# A helical minibinder against ApaG, one replacement at a time

The starting design was a 69-residue minibinder that sat against the strands and neighbouring loops of its target, the bacterial Co2+/Mg2+ efflux protein ApaG. Nothing was tested at the bench: all structures and effects on binding were computed.

Target sequence: MVSYVETTNEIEVTVRPVYLDGQSDLMNRRFVFGYFVRIDNNGFEEVQLLRRHWHIRDGNGQTREVEGEGVIGIQPLIGVGEFHEYNSFCVLGSFEGSMHGTYLMERTSGERFKVNIPRFFLTAAAN

Starting design: FNLDIVENYFEGGLEILRGMEPSAERHRLLREVERHIRRVRRNKGASEERQNRLKRRIFYTLSKIPDYV

Computed backbone of the complex, before any changes:
């Protein structure tokens, strides 16, 4: 199992991707990858995750960006010493690719800052 | 990849859809997602291959939801 980790301003982002072979459709070149995200607040103030911005690279040369509010329909509040976890998925048209991005966070003071999401690699291989 | 994990993705998809502005496409996707997860739930005793086919249909539908990444 591979984990990718990066910390920005005491906010630690951990991503663990997995190929979902039973949910993929190779005849139609649909490669489904799940990924688990954990966001730890190791700082001194509560933060709220406001927006996410993804850059997705498909091994077939295609790229795309997704930018929007929250994660999986919510803008979680993450207290001091607490964390938020979620699962999502990405469909590629080839057996490999990568993702990276940022979260836009807000402190109780109203200050906003970006937190890096580590680049992680997606590979359709038997576990 | 068991049904509980599939339901997490299903719940995520519903949450995104419920937050969208009303539209015919939103309504269609909501019905489609709910129909597929009911089929998965009814087929818990089916073969692994059949369960995987049903789960694939859910992921086909979920991938049509804008910005579900």
């Amino acid at each position: 199992m591979v984990s990718y980790v990066e910390t920005t301003n005491e906010i630690e982002v951990t991503v663990r991707p997995v190929y979902l072979d039973g949910q993929s459709d190779l005849m139609n070149r649909r490669f489904v990858f799940g990924y688990f995200v954990r966001i730890d607040n190791n700082g001194f103030e509560e933060v709220q995750l406001l927006r996410r911005h993804w850059h997705i690279r498909d091994g077939n040369g295609q790229t795309r960006e997704v930018e929007g509010e929250g994660v999986i329909g919510i803008q979680p509040l993450i207290g001091v010493g607490e964390f938020h976890e979620y699962n999502s998925f990405c469909v590629l048209g080839s057996f490999e690719g990568s993702m990276h991005g940022t979260y836009l966070m807000e402190r109780t003071s109203g200050e906003r800052f970006k937190v890096n999401i580590p680049r992680f690699f997606l590979t359709a291989a038997a576990n | 990849f068991n049904l509980d994990i599939v339901e997490n993705y299903f719940e995520g998809g519903l949450e995104i859809l419920r937050g969208m502005e009303p539209s015919a496409e939103r309504h269609r996707l909501l019905r489609e997602v709910e129909r597929h997860i009911r089929r998965v739930r009814r087929n818990k005793g089916a073969s692994e291959e059949r369960q995987n086919r049903l789960k694939r249909r859910i992921f086909y539908t979920l991938s049509k939801i804008p910005d579900y990444v």

Helix 3 of the binder supplied much of the interface. Its F59 lay among target L20, Q23, V32 and F89, with L62 also against that F89 ring. Binder N52, K55 and R56 gathered around target G22 and Q23, while binder Y60 and S63 hydrogen-bonded to target D25 and R30, respectively.

On helix 1, Y9 lay along target N87, S88 and F89, and binder E15 and I16 met the target loop carrying I72 and G73. The binder's N-terminal F1 touched target L20, and its C-terminal tail, D67 to V69, reached across the strands.

## L62I

Replacing L62 in binder helix 3 with isoleucine lowered predicted affinity. The leucine had rested against target F89, whereas the mutant could not be placed reliably. Isoleucine is equally hydrophobic but branches closer to the backbone, so shape probably mattered here. The starting design remained the reference, the best design so far and the basis for the next mutant.

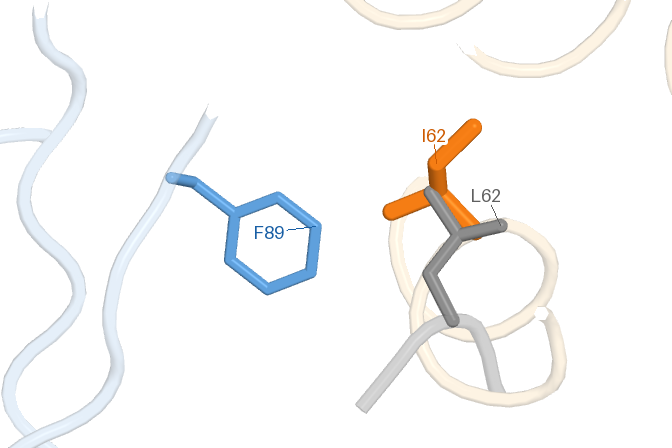
Binder L62I beside target F89, with the old side chain in gray, the new one in orange and the target in blue. Dashes in these pictures mark polar contacts in a single prediction; a bond that most other predictions lack is treated as absent in the text.

## L62W

With tryptophan at position 62, the mutant came out far behind in the prediction. No dependable binding arrangement emerged to show what became of leucine's contact with target F89. The indole was plausibly too bulky for the space between the helix and that ring.

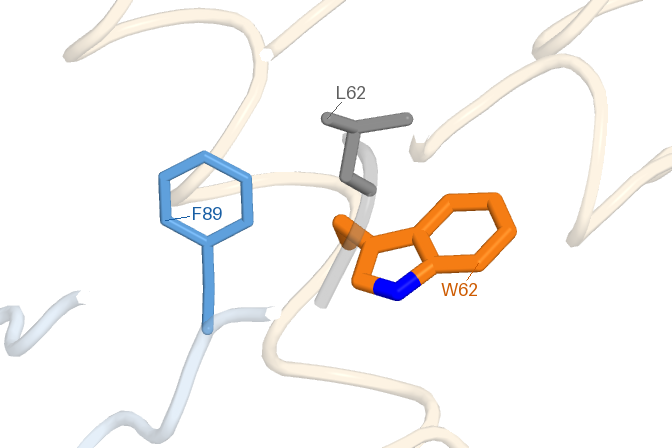
The L62W replacement, shown with target F89.

## F59E

F59E, also in helix 3, was far inferior by the score. Phenylalanine had bridged target L20, Q23, V32 and F89, and the glutamate mutant's position on the target was uncertain. Taking a ring out of this largely nonpolar patch and offering a charge instead would be expected to cost both packing and hydration.

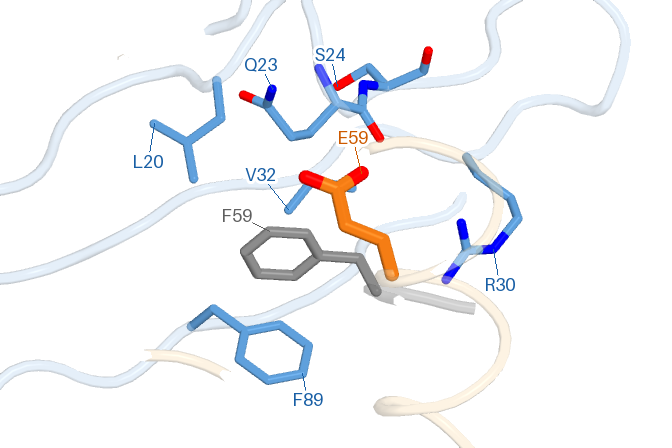
F59E laid onto the earlier design's pose, with target L20, Q23, S24, R30, V32 and F89.

## N52Y

Predicted affinity fell when N52, earlier in helix 3, became tyrosine. The asparagine had touched target G22 and hydrogen-bonded to Q23. The mutant gave no trustworthy pose, but a long aromatic side chain seemed unlikely to reproduce the close polar contact of a small amide.

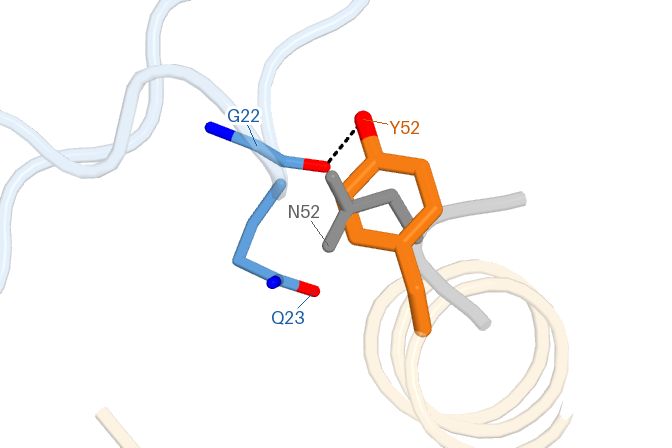
N52Y beside target G22 and Q23.

## L62K

Lysine in place of binder L62 sent predicted affinity sharply down. The complex was too uncertain to read new contacts from. A charged group where leucine had covered target F89 would probably have been partly buried without a partner, consistent with a site that needed a nonpolar side chain of a particular shape.

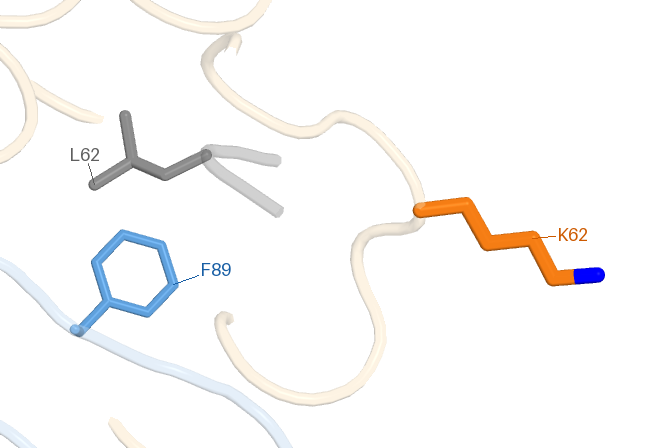
L62K overlaid on the earlier design's pose, next to target F89.

## V69W

The V69W mutant, altered at the binder's last residue, came out behind the reference in the prediction. Valine had nestled among target W54, I56 and V66, while tryptophan left the binding mode unresolved. That hydrophobic patch may have had room only for a compact side chain.

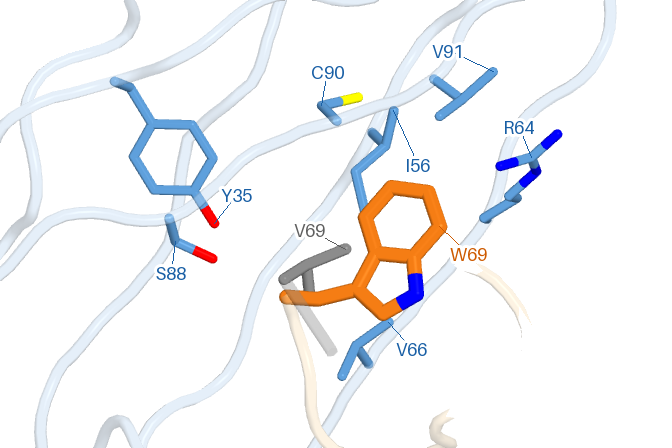
V69W among target Y35, I56, R64, V66, S88, C90 and V91.

## E15R

Predicted affinity rose when E15 in helix 1 was replaced with arginine. Glutamate had simply leaned on target G73. Arginine kept that contact and added a hydrogen bond to the backbone of target I72. Its long side chain can donate to an exposed carbonyl, as a carboxylate cannot, which probably explained the gain. This mutant became the reference.

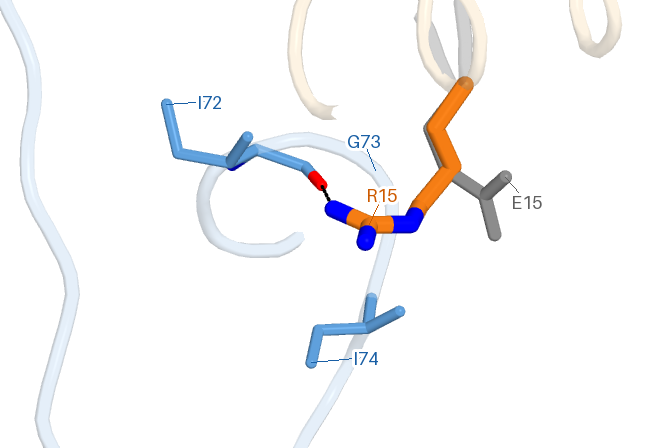
E15R with target I72, G73 and I74.

## D67G

D67G, in the binder's tail, was far superior by the score. Glycine preserved the backbone hydrogen bond to target R52 and gave up aspartate's contact with target V66. Elsewhere, binder F1 gained contacts with target F36 and N87, and binder L3 with target V18, while binder Y9 lost its hydrogen bond to the target S88 backbone.

Glycine's conformational freedom may have relieved strain in the tail and let the binder settle differently, though shedding a charge could also have contributed. The replacement was carried forward with E15R.

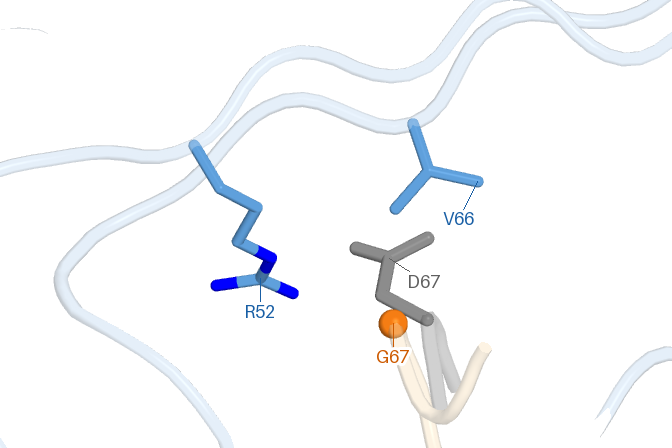
D67G beside target R52 and V66.

## F10L

Exchanging F10 in helix 1 for leucine put the mutant ahead in the prediction. Neither side chain made a lasting contact with the target, so the effect was presumably indirect, perhaps through the binder's own packing. Binder F1 moved from target F36 and N87 to L20 and Q23, binder L3 left target V18, and binder Y9 recovered its bond to the target S88 backbone. F10L joined the reference.

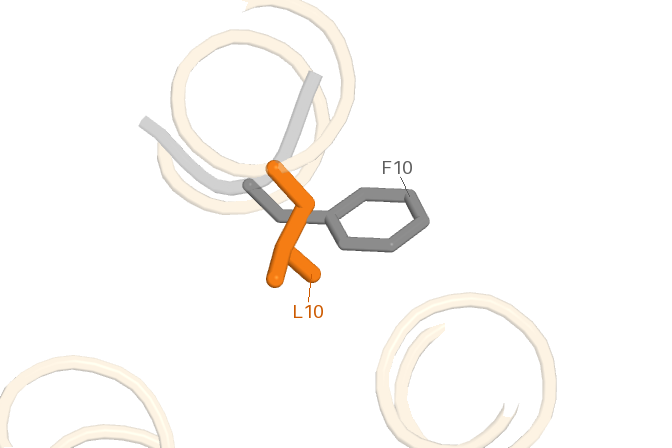
F10L, with no target residue near enough to be drawn.

## L62F

Predicted affinity fell steeply with phenylalanine at binder position 62. The ring still met target F89, as leucine had. However, binder I16 lost target I72, and the backbone of binder V69 lost a hydrogen bond it had by then formed with target S88, although binder R15 regained contact with target G73. The larger side chain may have propped the binder away from its other contacts. Leucine stayed.

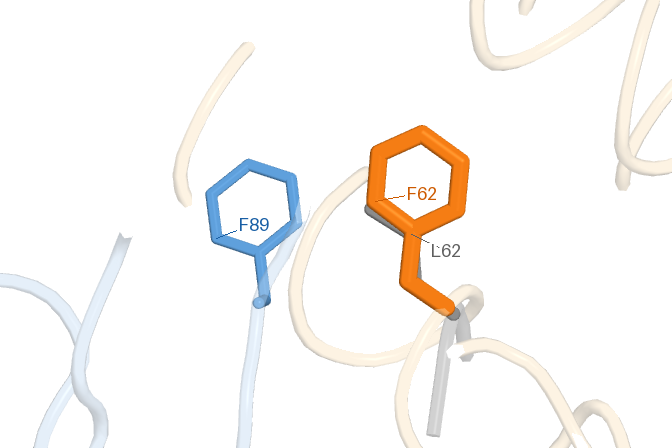
L62F next to target F89.

## G12S

G12S in helix 1 left predicted affinity essentially unchanged. Glycine had only grazed target I72, and serine made fuller contact with it. A small polar group against a hydrocarbon side chain probably offered little, and the replacement was not kept.

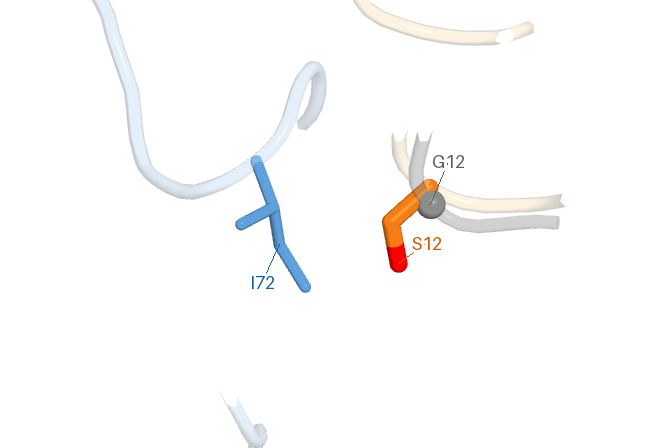
G12S beside target I72.

## Y9L

The Y9L mutant, also in helix 1, was superior to the reference by the score. Leucine stayed against target N87 and S88 but lacked tyrosine's contact with F89 and its hydrogen bond to the S88 backbone. Meanwhile, binder F1 left target Q23 and picked up V18, G34 and F36. The smaller side chain may have allowed the N-terminal ring onto the sheet, more than repaying the local losses. This mutant became the reference.

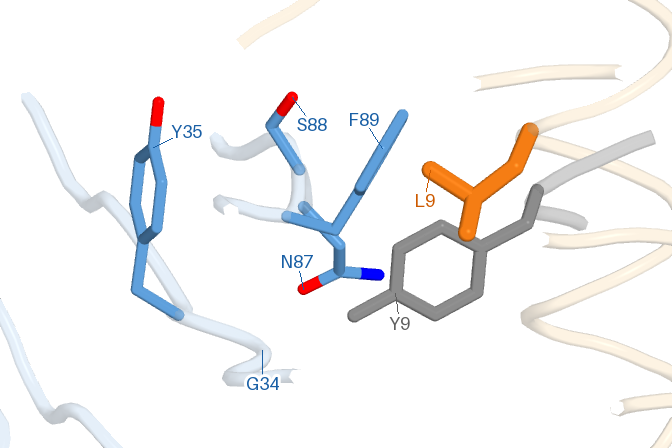
Y9L with target G34, Y35, N87, S88 and F89.

## R56V

Valine in place of R56 in helix 3 came out level in the prediction. It retained the contact with target Q23 but lost arginine's hydrogen bond to the target G22 backbone, and binder N52 also lost its bond to target Q23. These bonds apparently contributed little on balance, perhaps because water could replace them. The reference kept arginine.

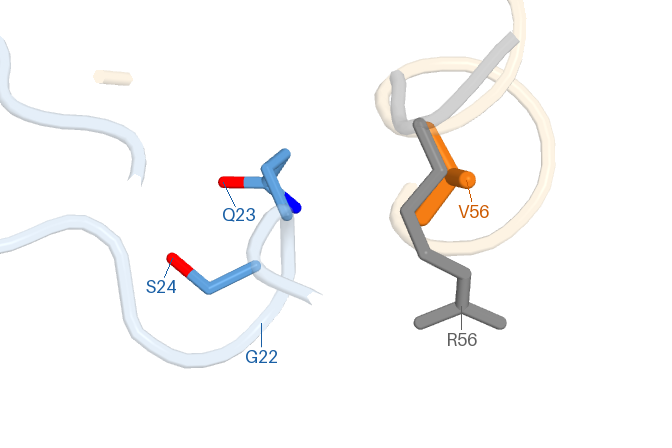
R56V beside target G22, Q23 and S24.

## R56K

The conservative replacement R56K made no appreciable difference to predicted affinity. Lysine still lay against target Q23 and hydrogen-bonded to the backbone of target S24 instead of G22. Together with the valine mutant, this suggested that the position did not depend on any particular hydrogen bond. Lysine was not adopted.

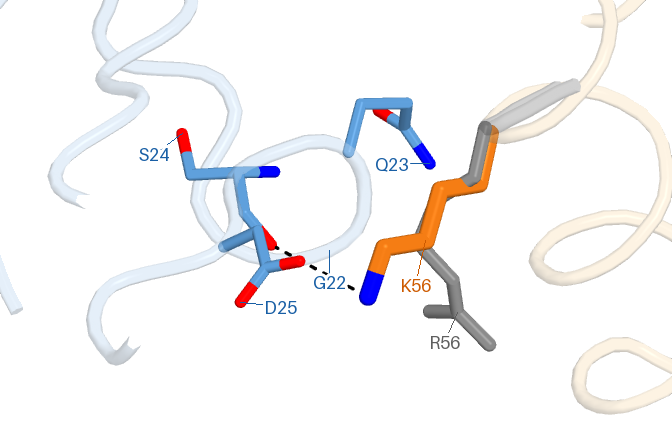
R56K with target G22, Q23, S24 and D25.

## Y60F

Y60F in helix 3 was about equal to the reference by the score. Both rings rested against target R30. The starting design's hydrogen bond from this tyrosine to target D25 was already absent in the reference, so removing the hydroxyl probably sacrificed little. Tyrosine remained.

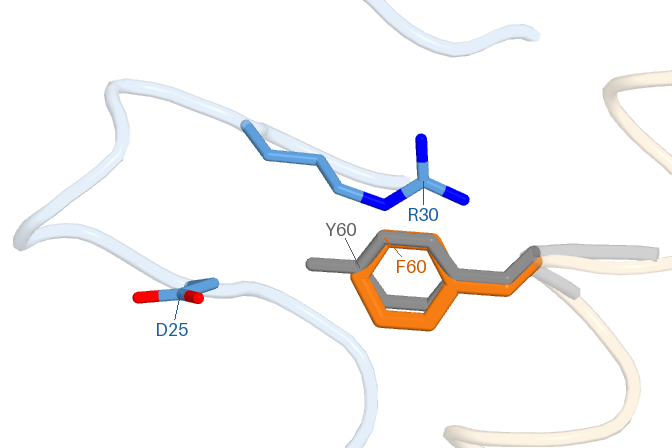
Y60F beside target D25 and R30.

## R57E

Predicted affinity held steady through the charge reversal R57E in helix 3. Neither residue engaged the target consistently, which likely accounted for the tolerance. Binder L9 lost its contact with target S88 at no evident cost, and the reference stood.

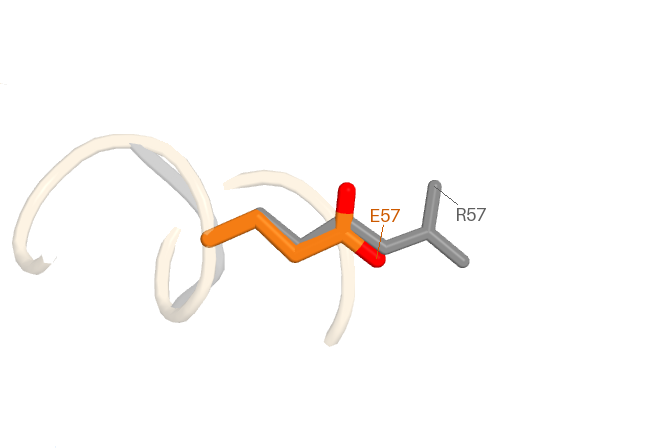
R57E, with no target residue close enough to show.

## Y68F

Changing Y68 in the tail to phenylalanine produced a near tie in the prediction. Either ring contacted target I72 and F89, suggesting that the hydroxyl was dispensable. Binder F1 and I5 both lost contact with target F36, and binder L9 with target S88, without an apparent penalty. The replacement was not carried forward.

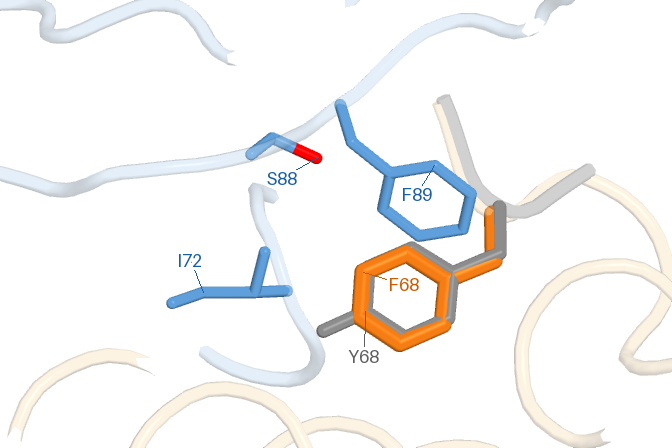
Y68F with target I72, S88 and F89.

## Y60R

Arginine at binder position 60 was on a par with the reference by the score. Where tyrosine had lain against target R30, the mutant brought two positive charges close together, and binder L9 lost target S88. The contacts did not explain why this was tolerated. The reference was unchanged.

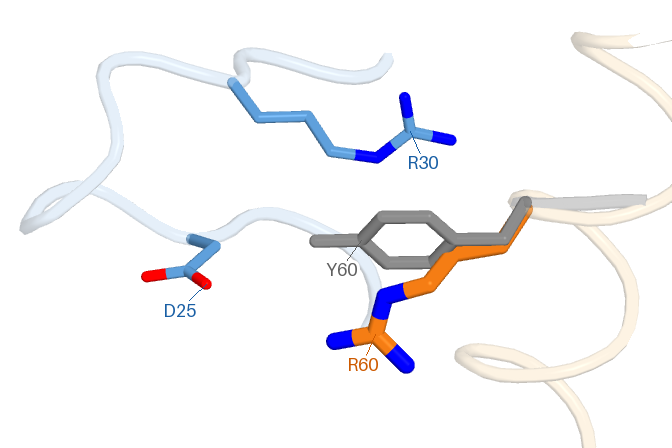
Y60R beside target D25 and R30.

## The final design: Y9L, F10L, E15R and D67G

The best design carried Y9L, F10L, E15R and D67G. It came out far ahead of the start in the prediction, and its interface was modelled with confidence.

Final sequence: FNLDIVENLLEGGLRILRGMEPSAERHRLLREVERHIRRVRRNKGASEERQNRLKRRIFYTLSKIPGYV

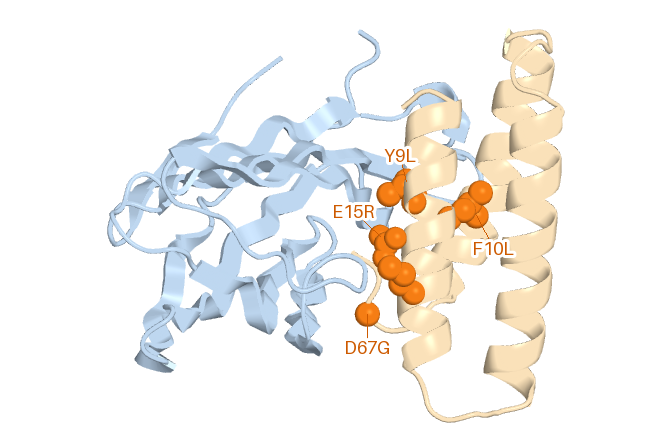
The whole final complex, with the target in pale blue, the binder in pale orange and the side chains that differ from the start as orange spheres.

## What ApaG wanted from a binder

The predictions favored a closely fitted hydrophobic centre around target F89, with phenylalanine at binder position 59, leucine at 62 and either tyrosine or phenylalanine at 68. Compact valine at binder position 69 suited the patch formed by target W54, I56 and V66.

Around that centre, they favored arginine at binder position 15, within reach of the target I72 backbone, glycine at 67 in the tail, and asparagine over tyrosine at 52. Leucine was preferred to the aromatic residues at 9 and 10, in an arrangement that left binder F1 and I5 against target F36 and N87. Binder positions 12, 56, 57 and 60 accepted the replacements tried without gain.

What the predictions advised against was charge at binder position 59 or 62, a β-branched or aromatic side chain at 62, and a bulky ring at 52 or 69.